Target, a bacterial peptidyl-prolyl cis-trans isomerase: MKILYRHLAPLFFASFSLAAQAEGGSTQTKVKLTTNHGDIVIALNADKAPETVKNFIQYVESGFYDGTIFHRVIENFMIQGGGFDESFKQKKTEAPIQNEADNGLSNKKGTVAMARTGDPHSATAQFFINTKDNDFLNYRGKTMQDWGYAVFGEVIEGMDVVDAIRKVKTTMRGGHQDVPADAVVIEKAIVFE

Starting nanobody: QWQLVESGGGLVQAGGSLRLSCTASGRDISIYTMGWYRQTAGNEREWVAYIDHKGRTNYADSVKGRFTISRDNAKNTVYLQMNSLKPEDTAVYYCAASLDSEYFKNEPKAIDSWGQGTPVTVSS

A model of the two together, with the target as the first chain:
Amino acid sequence: MKILYRHLAPLFFASFSLAAQAEGGSTQTKVKLTTNHGDIVIALNADKAPETVKNFIQYVESGFYDGTIFHRVIENFMIQGGGFDESFKQKKTEAPIQNEADNGLSNKKGTVAMARTGDPHSATAQFFINTKDNDFLNYRGKTMQDWGYAVFGEVIEGMDVVDAIRKVKTTMRGGHQDVPADAVVIEKAIVFE
Amino acid sequence: QWQLVESGGGLVQAGGSLRLSCTASGRDISIYTMGWYRQTAGNEREWVAYIDHKGRTNYADSVKGRFTISRDNAKNTVYLQMNSLKPEDTAVYYCAASLDSEYFKNEPKAIDSWGQGTPVTVSS
């Protein structure tokens, strides 16, 4: 099902109030993350990462990301979140998805990619926003070392918010490094077009 | 592509010292967690130590107080200073790199980069 690109865009003058709307999948699905540091808007690339985008939207629409944190922040690398609540409890996820890193998208600054374990096909809910061009994360081949990380979207509004988050003071918490000392909370995530 | 190259291994008497070096080429180590494993014949690799991108260190209990890991990002190099060596420290020592320090202790199969290894023999 193509829920991301269903948009009415008729081009007919005879269609009075709807005449300027063209049929076609040109409207890109977006997600707004309302954080305690401001809003971040991510445009999703369903054409290049269809299963990853479907998976991400399902977590957004179920309210999964609401009350989760950016739990791993490295200023000159990326900010990672969507897996832990404010009590630092890891939330239960659905089944992992196939890695779509071979989609031709690059891990450039401002792009959004799926976090995972060392298993290339282990991504579930956690994602990261690249704070620098991280070309070494790109797909190079179908091996453990070379599979890379699947880009599925990019920040189109709120990169200044991302830049503020990447600079927060970090500490160790529960054996995890690089945790924001004051929680960076995703208060609400919503899908829109 | 990047490579990790170890050096500094060799034969040393018990109670002696060695300094291992691991130099990376092809990528900057500054955001990586760098570390060392060792392996004896017929056994799995054993974690020894790691140092994260901010210089925070962690050591296996068997080497704590005797070994010191350090990094020099300007030289793209990580070091393992091994003091008060014992015969049980005899192994092939491997340099490793990961973007996540948890892999060095909890998920070594997820380590994405390894050196070729440098043998260390500690004689009695």
């Amino acid at each position: 099902m193509k829920i991301l690109y269903r948009h009415l865009a008729p081009l007919f003058f005879a269609s009075f109030s709807l005449a300027a709307q063209a049929e076609g999948g040109s409207t890109q699905t977006k997600v707004k993350l309302t954080t305690n540091h401001g809003d971040i808007v991510i445009a999703l690339n369903a054409d290049k990462a269809p299963e990853t985008v479907k998976n991400f939207i399902q977590y957004v629409e179920s309210g999964f990301y609401d009350g989760t944190i950016f739990h791993r922040v490295i200023e000159n690398f990326m900010i990672q979140g969507g897996g832990f609540d404010e009590s630092f409890k890891q939330k239960k996820t659905e089944a992992p998805i196939q890695n779509e890193a071979d989609n031709g998208l690059s891990n450039k600054k401002g792009t959004v990619a799926m976090a995972r374990t060392g298993d290339p096909h282990s991504a579930t809910a956690q994602f990261f926003i690249n704070t620098k061009d991280n070309d070494f994360l790109n797909y190079r081949g179908k091996t453990m070392q070379d599979w890379g990380y699947a880009v599925f979207g990019e920040v189109i509004e709120g990169m200044d918010v991302v830049d503020a988050i990447r600079k927060v003071k970090t500490t160790m918490r529960g054996g995890h490094q690089d945790v924001p000392a004051d929680a960076v909370v995703i208060e609400k995530a919503i899908v829109f077009e | 592509q990047w490579q990790l190259v170890e050096s500094g291994g060799g034969l040393v008497q018990a109670g002696g010292s060695l300094r291992l070096s691991c130099t990376a080429s092809g990528r900057d180590i500054s955001i990586y967690t760098m570390g060392w494993y060792r392996q004896t014949a017929g056994n799995e690799r054993e974690w020894v130590a790691y140092i994260d991108h901010k210089g925070r260190t962690n050591y296996a209990d068997s080497v704590k107080g005797r070994f010191t890991i350090s990094r020099d990002n300007a030289k793209n190099t990580v070091y393992l200073q091994m003091n008060s060596l014992k015969p049980e420290d005899t192994a092939v020592y491997y340099c490793a790199a990961s973007l996540d320090s948890e892999y060095f202790k909890n998920e070594p199969k997820a380590i994405d980069s390894w050196g070729q290894g440098t043998p260390v023999t500690v004689s009695s």

The target site combines a hydrophobic patch (strand residues Ile74 and Phe77, helix residues Phe136 and Leu137) with Arg72 and loops around Gly118, Met144 and His176. The nanobody starts with CDR1 on the patch, CDR2 near target Gln177 and Asp178, and CDR3 spanning patch and loops. Numbering is sequential along each chain, not by an antibody scheme.

All structures are predicted, and each outcome rests on a computed interface score rather than a measurement. The incumbent is the best design so far.

## Trial 1

H53N/R56L is inferior to the start by the score. In CDR2, His53 rests against target Ile74 and hydrogen-bonds to Asp178, while Arg56 hydrogen-bonds to target Gln177 and forms a salt bridge with Asp178. Leucine can do neither polar job, a plausible cost, though the variant cannot be placed reliably.

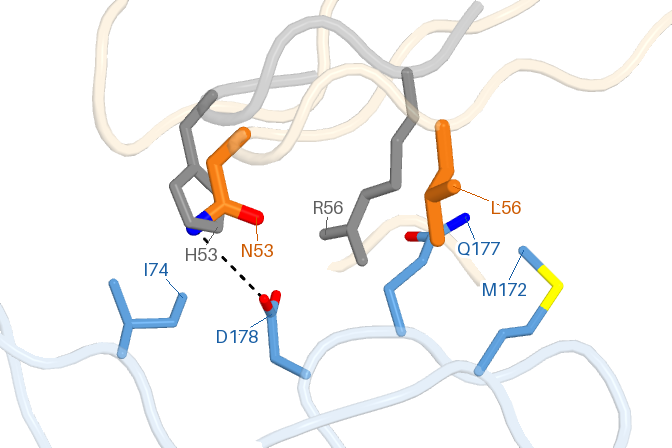
H53N/R56L near target Ile74, Gln177 and Asp178, with old side chains gray, new ones orange and target residues blue. Throughout, dashed lines are the polar contacts of just the one model drawn; the description keeps to bonds found in a majority of the models.

## Trial 2

With D52N/L99R, computed binding goes down. Binder Asp52 only grazes target Gln177, but Leu99 in CDR3 lies against target Phe77 and Phe136, its backbone hydrogen-bonded to Arg72. No dependable pose emerges; arginine probably suits neither the aromatic rings nor the nearby positive charge.

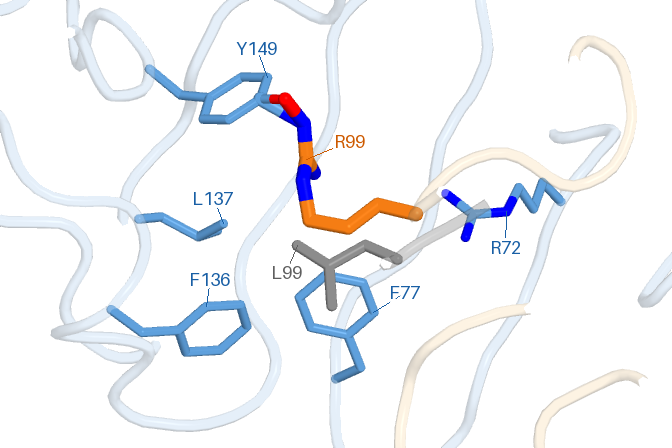
L99R among target Arg72, Phe77 and Phe136.

## Trial 3

Y32R/R56K/E102G also scores as inferior. It removes the binder's Tyr32 ring from target Phe136, shortens the side chain reaching Asp178, and deletes the one hydrogen-bonding to His176. The new arrangement is uncertain, and the three effects cannot be separated.

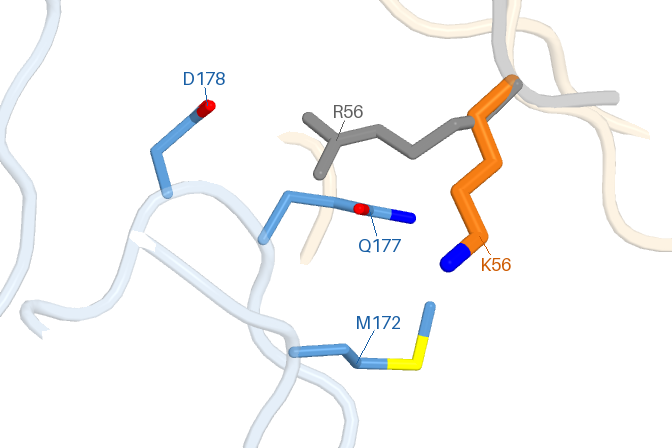
R56K beside target Gln177 and Asp178.

## Trial 4

Computed binding falls with D112S/S113Y. Late in CDR3, Asp112 hydrogen-bonds through its backbone to target Gln145, which binder Ser113 merely brushes. Serine could keep a backbone bond, and the variant's placement is unreliable, so the contacts leave the drop unexplained.

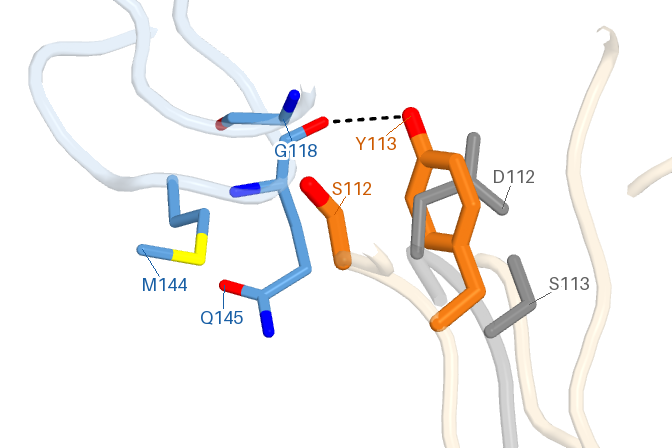
D112S/S113Y near target Gly118, Met144 and Gln145.

## Trial 5

E102Y/Y103E/D112Q is far superior by the score and becomes the incumbent. Binder Tyr102 lies against target Gly175 and His176, replacing glutamate's hydrogen bond to His176. Binder Gln112 trades the Gln145 backbone bond for contact with target Gly118 and a hydrogen bond to Tyr149. These gains apparently outweigh position 103 leaving target Thr117 and binder Lys54 losing its bond to Thr170, but no single mutation can take the credit.

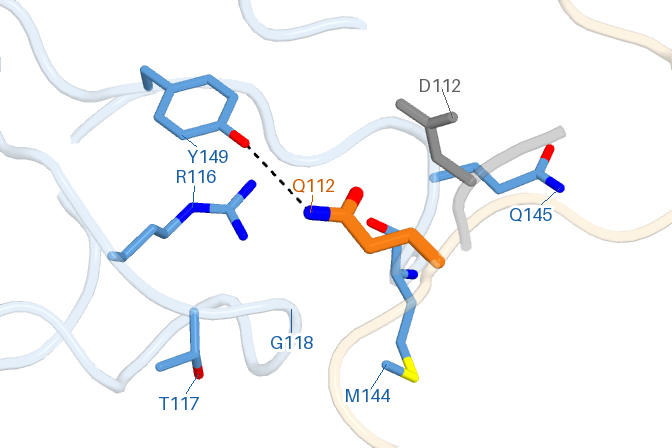
D112Q with target Gly118, Gln145 and Tyr149.

## Trial 6

L99F/Y102Q sends computed binding sharply down from the new incumbent, leaving no trustworthy pose. Phenylalanine stays hydrophobic but may be too bulky for leucine's place against target Phe77 and Phe136. Glutamine also gives up the ring that covers target Gly175 and His176.

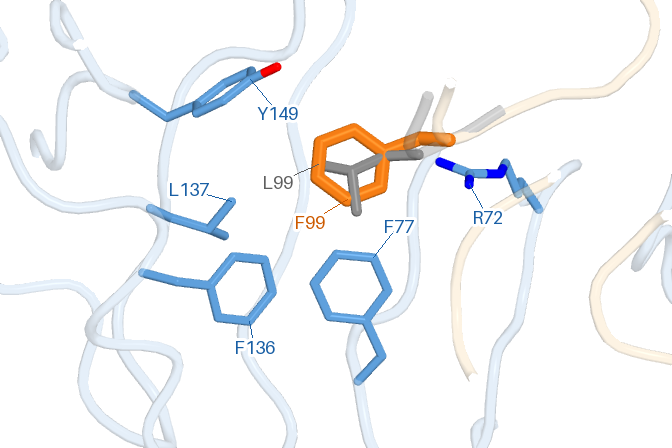
L99F beside target Phe77, Phe136 and Tyr149.

## Trial 7

By the score, Y102H/A110V/Q112V is far inferior. Valine cannot reproduce binder Gln112's hydrogen bond to target Tyr149, and branching at 110 may disturb the backbone pairing of binder Ala110 with target Gly118. The ring at 102 also shrinks. Without a reliable pose, these remain possibilities.

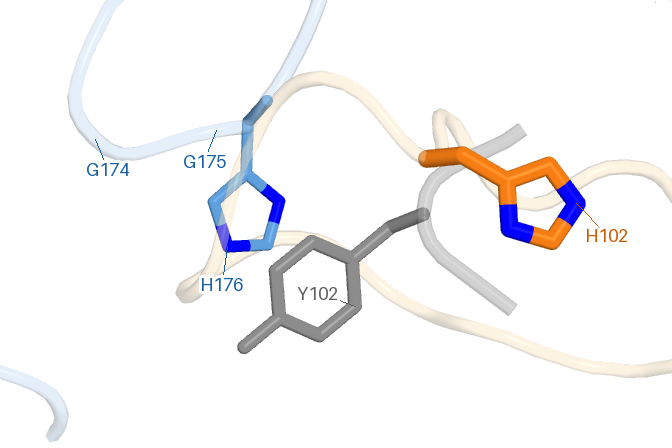
Y102H, laid onto the earlier design's pose, near target Gly175 and His176.

## Trial 8

R56E/Y102H lowers computed binding. Binder His102 touches and hydrogen-bonds to target His176 but leaves Gly175. Binder Glu56 scarcely reaches target Gln177 and loses the Asp178 salt bridge, which binder Lys54 takes up. Binder Arg27 also loses its bond to the target Gln145 backbone. Reversing a charge near Asp178 probably contributes.

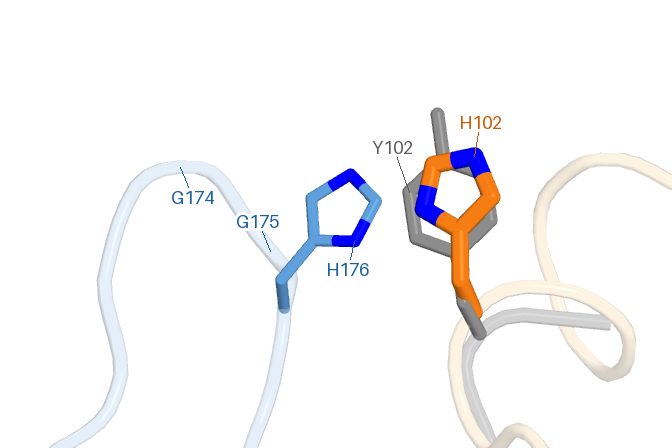
Y102H against target Gly174, Gly175 and His176.

## Trial 9

Computed binding goes up with I31L/E103Y, and both mutations carry forward. In CDR1, Leu31 meets target Phe77 and Phe136 as isoleucine does, perhaps with a better fit. The restored binder Tyr103 regains target Thr117, while Tyr102 slips off target Gly175. Either mutation could account for the gain.

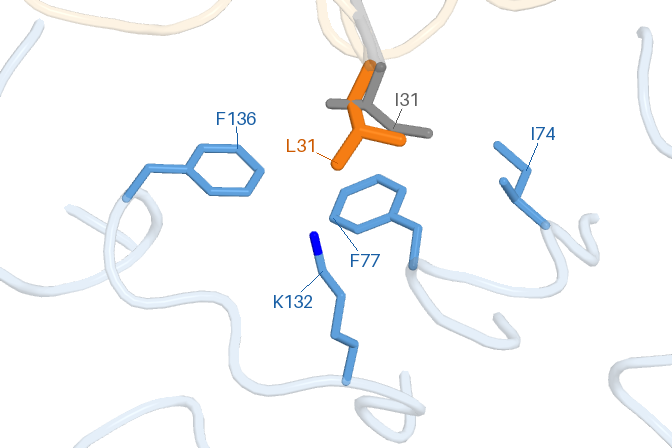
I31L beside target Phe77 and Phe136.

## Trial 10

D100R/Q112T is far inferior to this incumbent by the score. Binder Asp100 forms a salt bridge with target Arg72; arginine puts like charges together instead, a likely penalty. Binder Thr112 keeps target Gly118 but loses Met144. CDR3 also gives up contacts with target Tyr149 and Thr117 and its backbone bond to Gly118, although it regains Gly175.

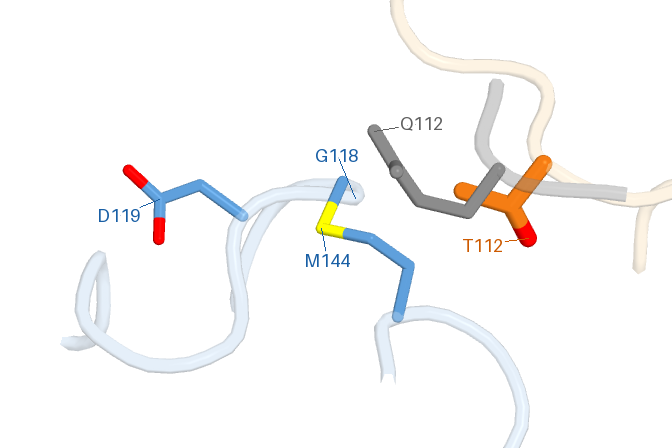
Q112T near target Gly118 and Met144.

## Trial 11

Y102W/Q112D leaves computed binding about level, and the incumbent stays. Binder Trp102 covers target Gly175 as well as His176, while Asp112 keeps target Gly118 and loses Met144. The mutations may each be neutral, or they may cancel.

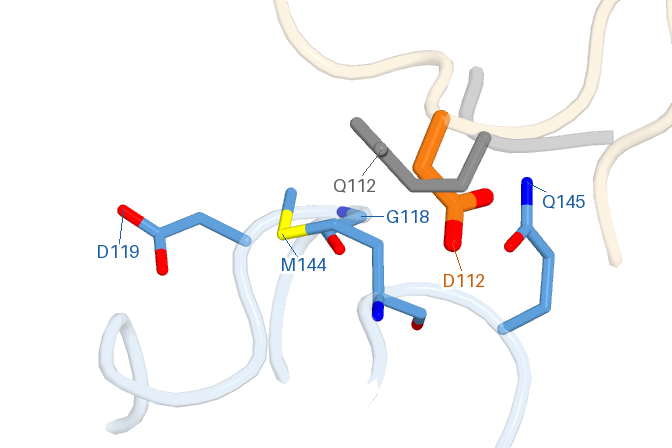
Q112D near target Gly118, Met144 and Gln145.

## Trial 12

Y32L/Y102W/Q112D scores as inferior. Only Y32L separates it from trial 11, which points to that mutation. Binder Leu32 hardly reaches target Phe136, suggesting that the larger tyrosine ring fills this space better. New contacts from binder Arg27 to Phe136 and Leu99 to Leu137 do not compensate, and Arg27 loses its salt bridge with target Asp146.

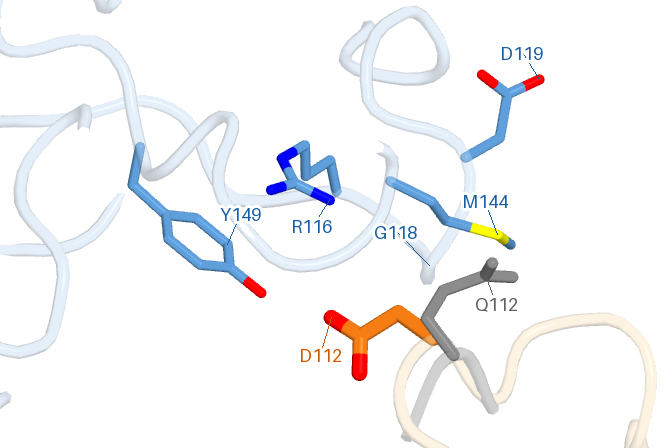
Q112D with target Gly118, Met144 and Tyr149.

## Trial 13

With L99N/Y102M, computed binding drops steeply. Binder Leu99 sits among target Phe77, Phe136 and Tyr149, surroundings that probably suit a polar amide poorly. Methionine at 102 also removes the ring facing target His176. The variant's position is too uncertain to assign new contacts.

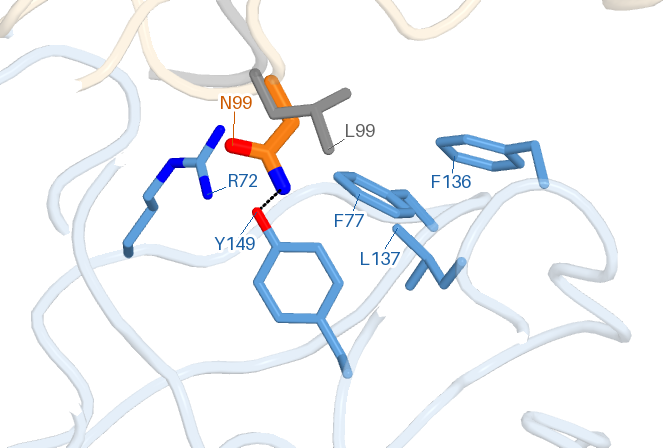
L99N among target Phe77, Phe136 and Tyr149.

## Trial 14

D100N/Y102W is inferior by the score. Binder Asn100 still touches target Arg72 but forms no salt bridge, Trp102 spans target Gly175 and His176, and Leu99 loses target Tyr149. Since tryptophan is tolerated in trial 11, the missing charge is the likelier cause.

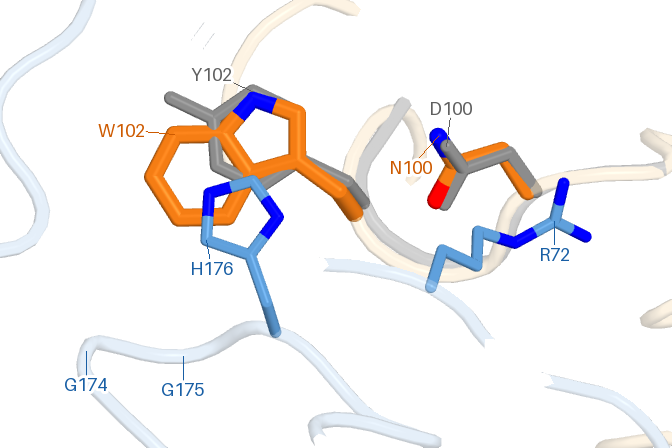
D100N/Y102W with target Arg72, Gly175 and His176.

## Trial 15

E107D/Q112N is superior by the score and replaces the incumbent. Binder Asn112 keeps glutamine's contacts with target Gly118 and Met144 and adds hydrogen bonds to both backbones. Binder Tyr102 regains target Gly175 as Tyr103 leaves Thr117. Position 107 has no stable target contact before or after, so the shorter amide is the likelier contributor, though it is not tested alone.

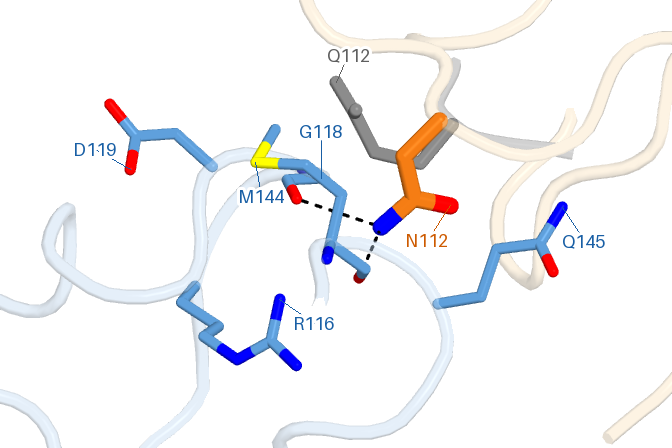
Q112N beside target Gly118 and Met144.

## Trial 16

Computed binding goes far down with H53S/A110G. Binder Ser53 loses histidine's hold on target Ile74 and Asp178. Binder Gly110 retains the backbone bond to target Gly118 but may loosen CDR3, where Tyr102 leaves target Gly175. A new salt bridge from binder Lys54 to Asp178 does not make up the loss.

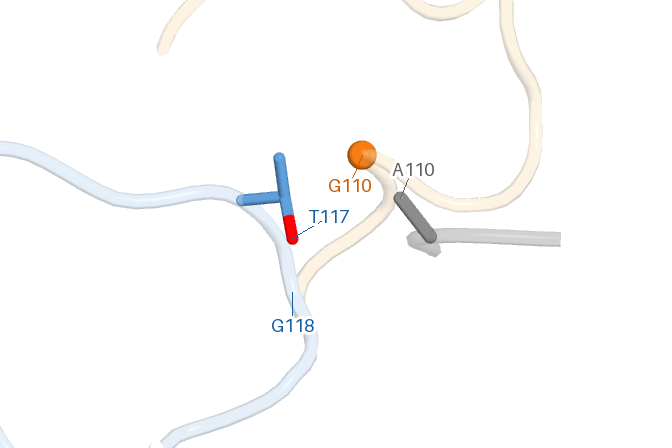
A110G beside target Thr117 and Gly118.

## Trial 17

D52T/Y102W comes out inferior by the score. Binder Thr52 gains fuller contact with target Gln177, and Trp102 keeps tyrosine's partners. Binder Lys54 gains bonds to target Thr170 and Asp178, but the salt bridges from binder Arg56 to Asp178 and Asp100 to Arg72 disappear, plausibly the greater cost.

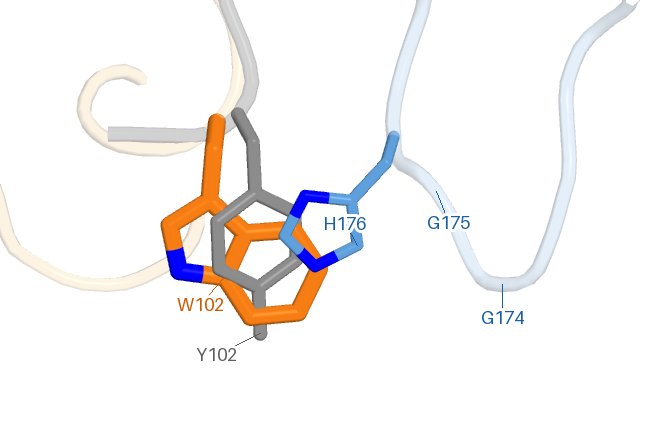
Y102W near target Gly174, Gly175 and His176.

## Final design

The best design comes from trial 15. It differs from the start by I31L/E102Y/E107D/D112N, is far superior by the score, and has a confidently predicted interface.

Final nanobody: QWQLVESGGGLVQAGGSLRLSCTASGRDISLYTMGWYRQTAGNEREWVAYIDHKGRTNYADSVKGRFTISRDNAKNTVYLQMNSLKPEDTAVYYCAASLDSYYFKNDPKAINSWGQGTPVTVSS

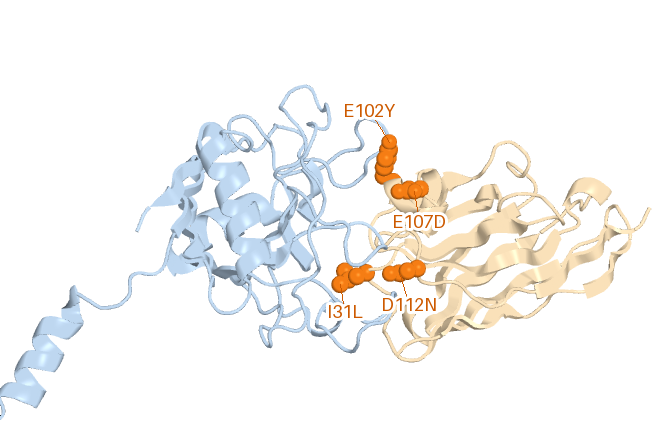
The final complex, with the target pale blue, the binder pale orange and side chains that differ from the start as orange spheres.

## What the target wants

Because mutations come in groups, most preferences are inferred. The predictions favor a hydrophobic center: binder Leu31 and Leu99 against target Phe77 and Phe136, with the Tyr32 ring also on Phe136. Around it they favor complementary polar groups, with binder Asp100 facing target Arg72, and binder His53 and Arg56 facing target Asp178.

On the target's loops, they favor a large aromatic at binder 102 over Gly175 and His176, with tryptophan showing no clear advantage over tyrosine. A short amide at 112 reaches the target's Gly118 and Met144 backbones, alongside the backbone bond from binder Ala110.

The predictions argue against charged, polar or bulkier replacements for Leu99, leucine at 32, smaller side chains at 53, replacing Arg56 or Ala110, and removing or reversing the negative charge at 100.